# Binder design against a DUF6894 domain-containing protein from Rhizobiaceae

Target sequence: MPKFYFHVRKGGVLERDRIGAELPSVTIAYEEAVGAAREILAEKVRLGEVIDGESFVISNEQGSVVGELPFRSVLRFD

Starting minibinder: QEEEKEKKKKLIEKLMRAITRFKIIAKAMLRLFVDSDDEEDEEALELAEKIIEKIINKMKKIIKKLQ

Backbone model:
Amino acid sequence: MPKFYFHVRKGGVLERDRIGAELPSVTIAYEEAVGAAREILAEKVRLGEVIDGESFVISNEQGSVVGELPFRSVLRFD
Amino acid sequence: QEEEKEKKKKLIEKLMRAITRFKIIAKAMLRLFVDSDDEEDEEALELAEKIIEKIINKMKKIIKKLQ
Repeated sequence: MPKFYFHVRKGGVLERDRIGAELPSVTIAYEEAVGAAREILAEKVRLGEVIDGESFVISNEQGSVVGELPFRSVLRFD
Repeated sequence: QEEEKEKKKKLIEKLMRAITRFKIIAKAMLRLFVDSDDEEDEEALELAEKIIEKIINKMKKIIKKLQ
């Protein structure tokens, strides 16, 4: 089963995920990142913290970036 | 019987997926909500990540026993 790494970018700094997660596809990895970002943003809202340009950078086992997800993109307005 | 076995298989897959998402969330939250200002902070965060991984692996092992 393919392995994907969910790195977090904040303010130009990339916090590496050294552990990763085995998931069936890039599509599923992206869906998991959306769900995770929603939970993280919910917590930031609860704490009154700034939502400030954080994103997931998803890479494969070869180190290639296969997706990027700005946390703000999972929010809906109106 | 075959329907029951298939329903149980789907439940196990659903639980495994939920545990995987929980790991992704927990690791990201540690790095986003806890500042790492020095080497001592970085060591503490690395330890916390290892503890998370051990817990996740134990949960997966328990769920696999349902098979």

Nothing here is measured: all structures and effects on binding are computed predictions.

## Helix 1 along the target's helix and strands

Step 1. What does the mutation R17A do to the starting binder?

Result: It is predicted to be harmful. Binder R17 rests against target E32, and with alanine the complex cannot be modelled confidently, perhaps because the short side chain loses that reach. The starting design remains the template, the best design so far, on which each step builds.

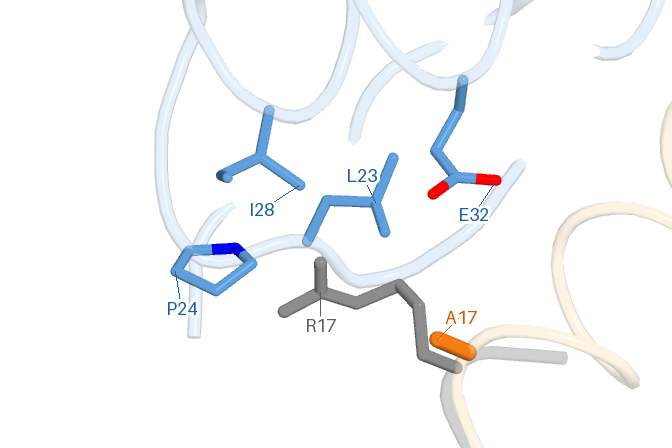
R17A near target L23, P24, I28 and E32, with the old side chain gray, the new one orange and target residues blue. Throughout, dashed lines are the polar contacts of just the one model drawn; the discussion ignores those that don't recur across predictions.

Step 2. How do R21N, I25A and R31A fare together?

Result: They score below the template. Binder R21 forms a salt bridge with target E32, while I25 meets target A36 and E39, and R31 meets target E15. The variant has no reliable placement, and no single mutation can be blamed.

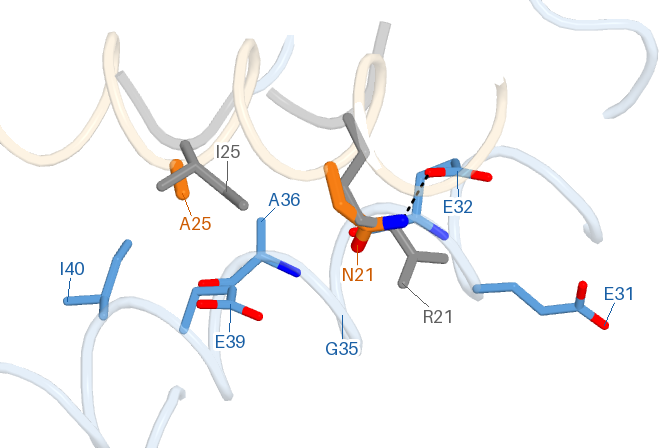
R21N and I25A beside target E32, G35, A36 and E39.

Step 3. What about I25H alone?

Result: It is computed to be unfavorable. No dependable binding mode emerges. A polar ring may fit against target A36 and E39 less well than isoleucine does.

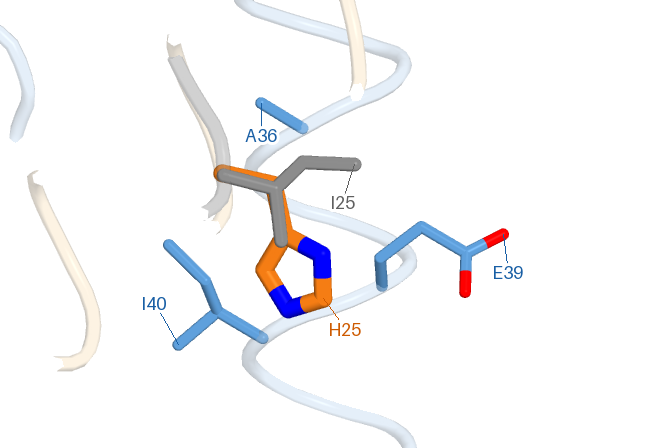
I25H with target A36, E39 and I40.

Step 4. What follows from K27R, R31I and K64R?

Result: The set is predicted to be beneficial and becomes the template. Where binder K27 leaned on target I19, R27 pairs with target D17 and hydrogen bonds to the backbone of target F6 and R16, as arginine's multiple donors allow. Binder I31 keeps the contact with target E15, adds target V8 and makes a backbone hydrogen bond to target K10. Binder position 64, on helix 2, has no lasting contact either way. The gain probably comes from position 27 or 31, but neither is isolated.

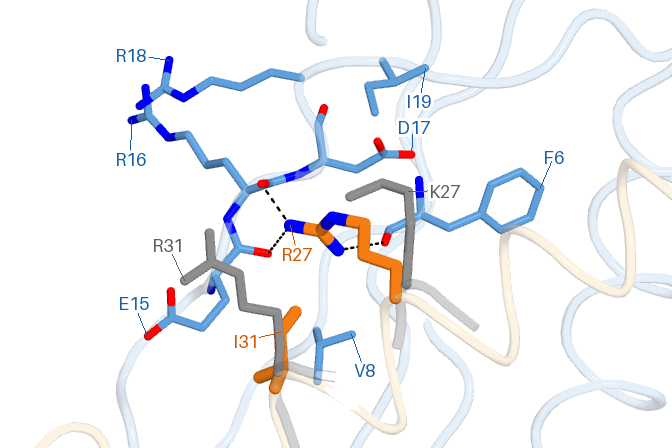
K27R and R31I among target F6, V8, E15, R16, D17 and I19.

Step 5. What is the effect of I24P?

Result: It is predicted to be strongly deleterious. Binder I24 nestles against target F6, A36 and F56, whereas the variant cannot be placed with confidence. Proline probably disturbs both this hydrophobic fit and helix 1 itself.

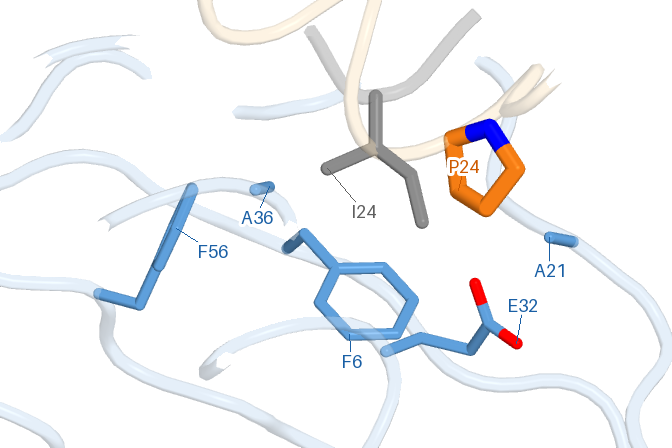
I24P facing target F6, A36 and F56.

Step 6. How do L15G, K23Y and R27L compare?

Result: Together they are predicted to be neutral, and the template stays. Binder Y23 retains lysine's hydrogen bond to the target G20 backbone, bonds to target D17 and lies along target I19 to A21. Binder L27 still touches target D17 but loses arginine's polar bonds, while position 15 stays off the interface. The tyrosine contacts and a new bridge from binder E49 to target R18 may offset the loss.

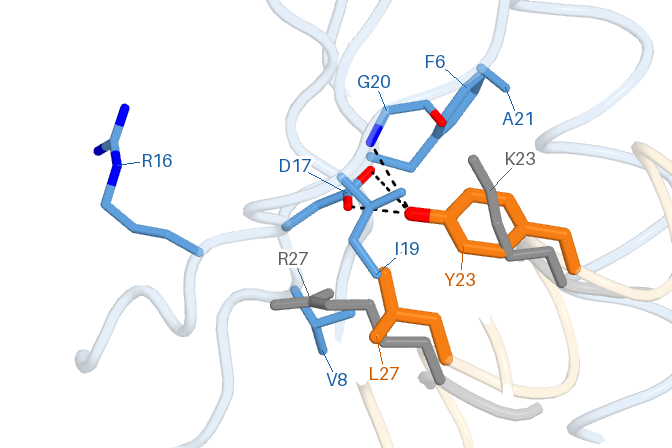
K23Y and R27L near target F6, R16, D17, I19 and G20.

Step 7. And R21F, R27M and E49P?

Result: They score level with the template and are not kept. Binder F21 gives up the bridge to target E32 but lies along the same helix, reaching target E39. Binder M27 trades its polar bonds for contact with target I19, and position 49 only grazes that residue before and after. Binder K23 gains a bridge to target D17, possibly compensating.

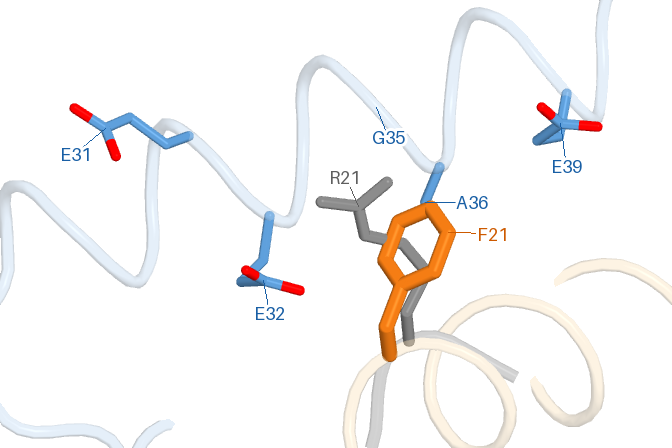
R21F beside target E32, G35, A36 and E39.

Step 8. What does M29K bring?

Result: It is computed to be favorable and is carried forward. Binder M29 touched target I40 and E43. Lysine still meets I40 and forms a salt bridge with E43, which likely explains the gain, even as binder L32 and F33 shed some contacts.

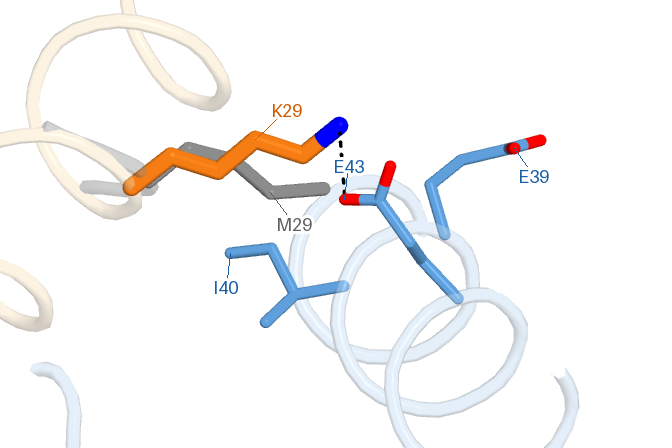
M29K with target E39, I40 and E43.

Step 9. How does I24F fare?

Result: It scores far below the template. No trustworthy complex is found. Phenylalanine is hydrophobic like isoleucine, so the space by target F6, A36 and F56 seems to select for size and shape too.

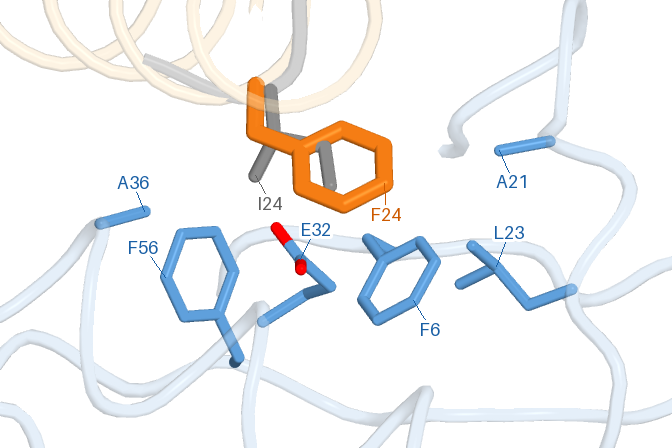
I24F facing target F6, A36 and F56.

## Both helices near target E15 to G20

Step 10. What happens with K23V, K29M and E53K?

Result: The combination is predicted to be harmful. Binder V23 loses lysine's bonds to target D17 and G20 and only brushes target I19. Binder M29 gives up the bridge to target E43, while position 53 touches target I19 either way. Both lost bridges may contribute.

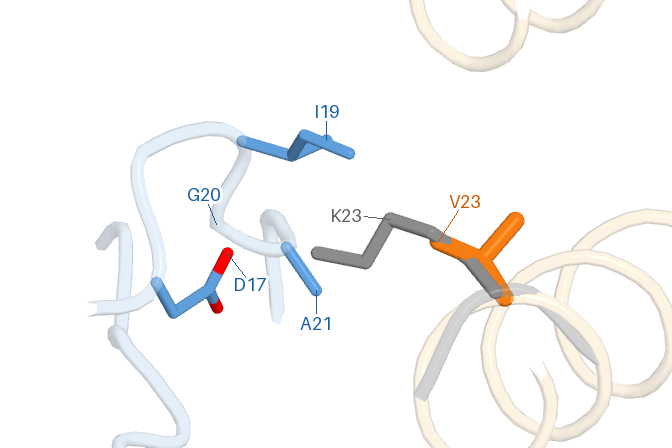
K23V near target D17, I19, G20 and A21.

Step 11. What does E42R do?

Result: It scores above the template and replaces it. On helix 2, binder E42 sat close to the equally negative target E15. Arginine turns that likely repulsion into a salt bridge.

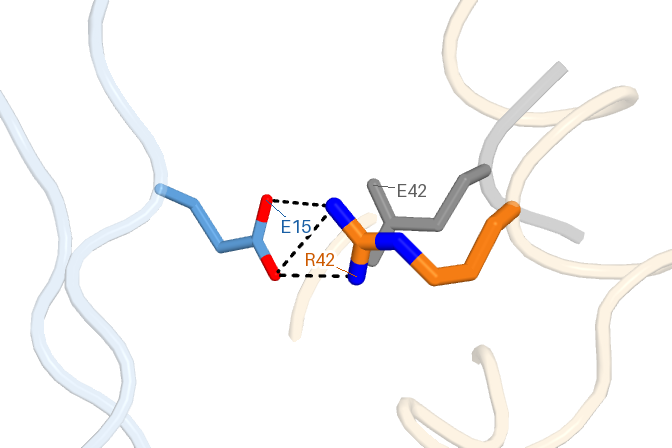
E42R opposite target E15.

## Across the face of helix 1

Step 12. What comes of Q1M, I25R and R27N?

Result: They are computed to be highly unfavorable. Binder N27 hydrogen bonds to target D17 but loses arginine's hold on the backbone of target F6, E15 and R16. Binder R25 gains a bridge to target E39, yet binder R21 slips off target G35 and A36. Binder position 1 makes no stable contact. A new salt bridge evidently need not outweigh losses elsewhere.

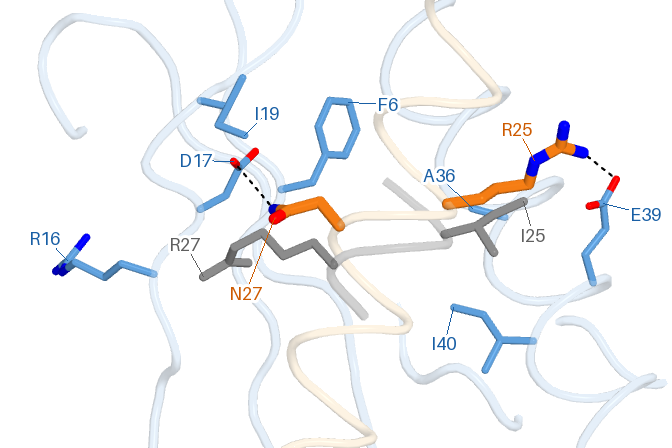
R27N and I25R with target F6, R16, D17, A36 and E39.

Step 13. How about K23D, I31Y and L32Y?

Result: This set is predicted to be very harmful. Binder Y31 adds a hydrogen bond to target D17, and Y32 bonds to target K44 and E54. Binder D23, however, loses the bridge to target D17 and scarcely reaches target G20. Charge repulsion or the bulk of the rings could be responsible.

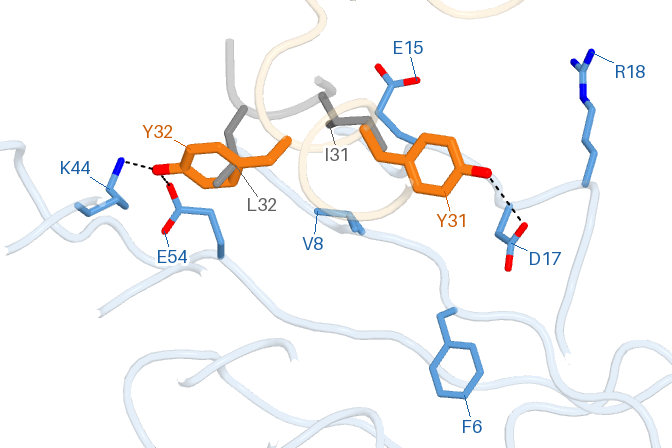
L32Y and I31Y among target V8, E15, D17, K44 and E54.

Step 14. What is the effect of R21Y?

Result: It is predicted to be strongly deleterious. Tyrosine hydrogen bonds to the target G35 backbone but forfeits bridges to target E32 and E39, and binder R17 also leaves E32. Since phenylalanine is tolerated alongside other mutations in step 7, lost charge may not be the whole reason. That ring keeps contact with target E32, and tyrosine does not.

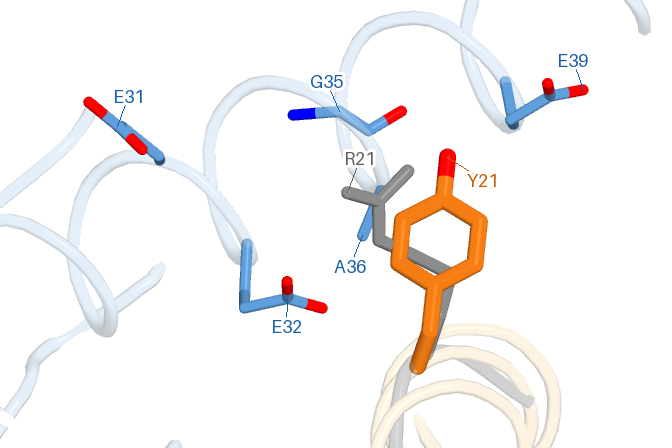
R21Y beside target E32, G35, A36 and E39.

Step 15. What does K23L do alone?

Result: It scores below the template. Binder K23 engaged target D17, I19 and G20, while leucine finds no lasting partner. Taken with the tyrosine of step 6, this suggests that the target loop prefers a long side chain able to donate hydrogen bonds.

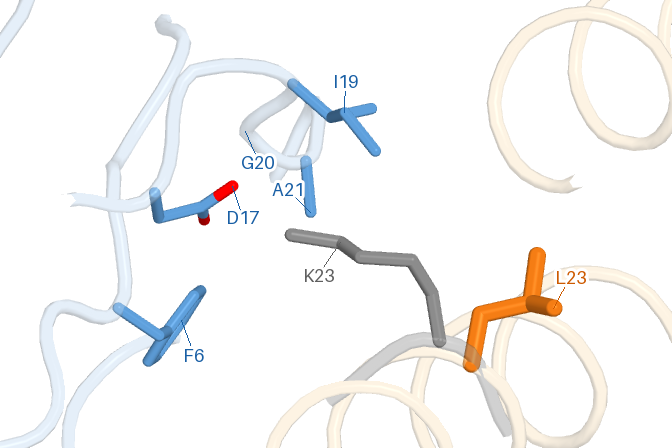
K23L near target D17, I19 and G20.

Step 16. And R21H, K23L and I25M together?

Result: They are computed to be very unfavorable. Binder H21 hydrogen bonds to target E32 but lacks arginine's bridges, L23 again sits idle, and M25 preserves contact with target A36 and E39. The drop exceeds that of K23L alone, implicating R21H, I25M or both.

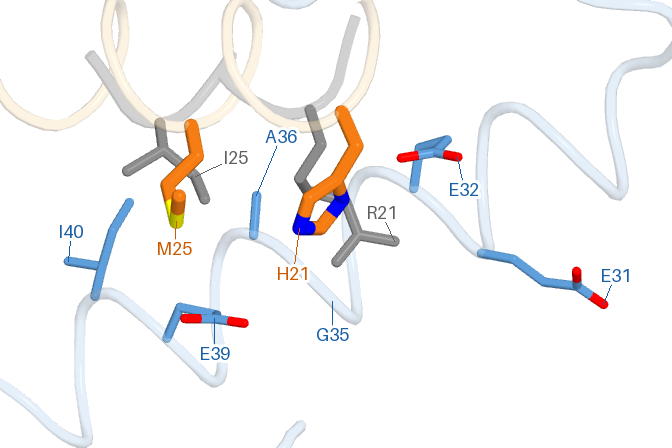
R21H and I25M beside target E32, G35, A36 and E39.

Step 17. What follows from T20A?

Result: It is predicted to be helpful and joins the template. Binder T20 touched target A21 and L23, and alanine keeps only L23. Meanwhile binder E13 reaches target P24, and binder M16 meets target M1 and E22. The smaller, helix-favoring residue may let this stretch settle closer.

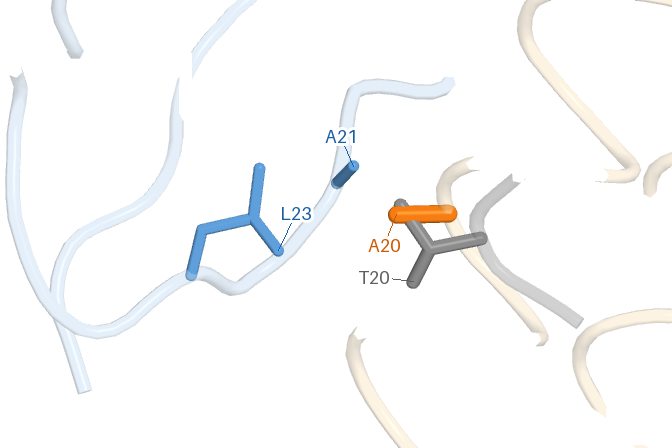
T20A with target A21 and L23.

## The whole interface

The best design carries T20A, K27R, M29K, R31I, E42R and K64R. It scores far above the start, and its interface is predicted with confidence.

Final sequence: QEEEKEKKKKLIEKLMRAIARFKIIARAKLILFVDSDDEEDREALELAEKIIEKIINKMKKIIRKLQ

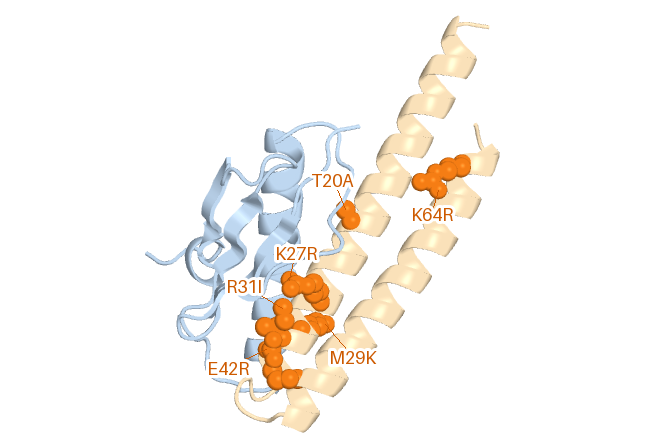
The final complex, with the target pale blue, the binder pale orange and side chains that differ from the start as orange spheres.

The predictions favor an aliphatic center, with binder I24 against target F6, A36 and F56, and binder I25 against target A36 and E39. Nearby, they favor a small residue at binder position 20.

Around that center, they favor positive side chains facing the target's acids: binder R17 at target E31 and E32, R21 at E32 and E39, K23 at D17, K29 at E43, and R42 at E15. Binder R27 and I31 engage the target's strands, though their benefit is seen only within a set, and position 27 accepts leucine or methionine in some combinations.

On the binder, the predictions argue against proline or phenylalanine at 24, histidine at 25, alanine at 17, tyrosine at 21, leucine at 23 and an acid at 42.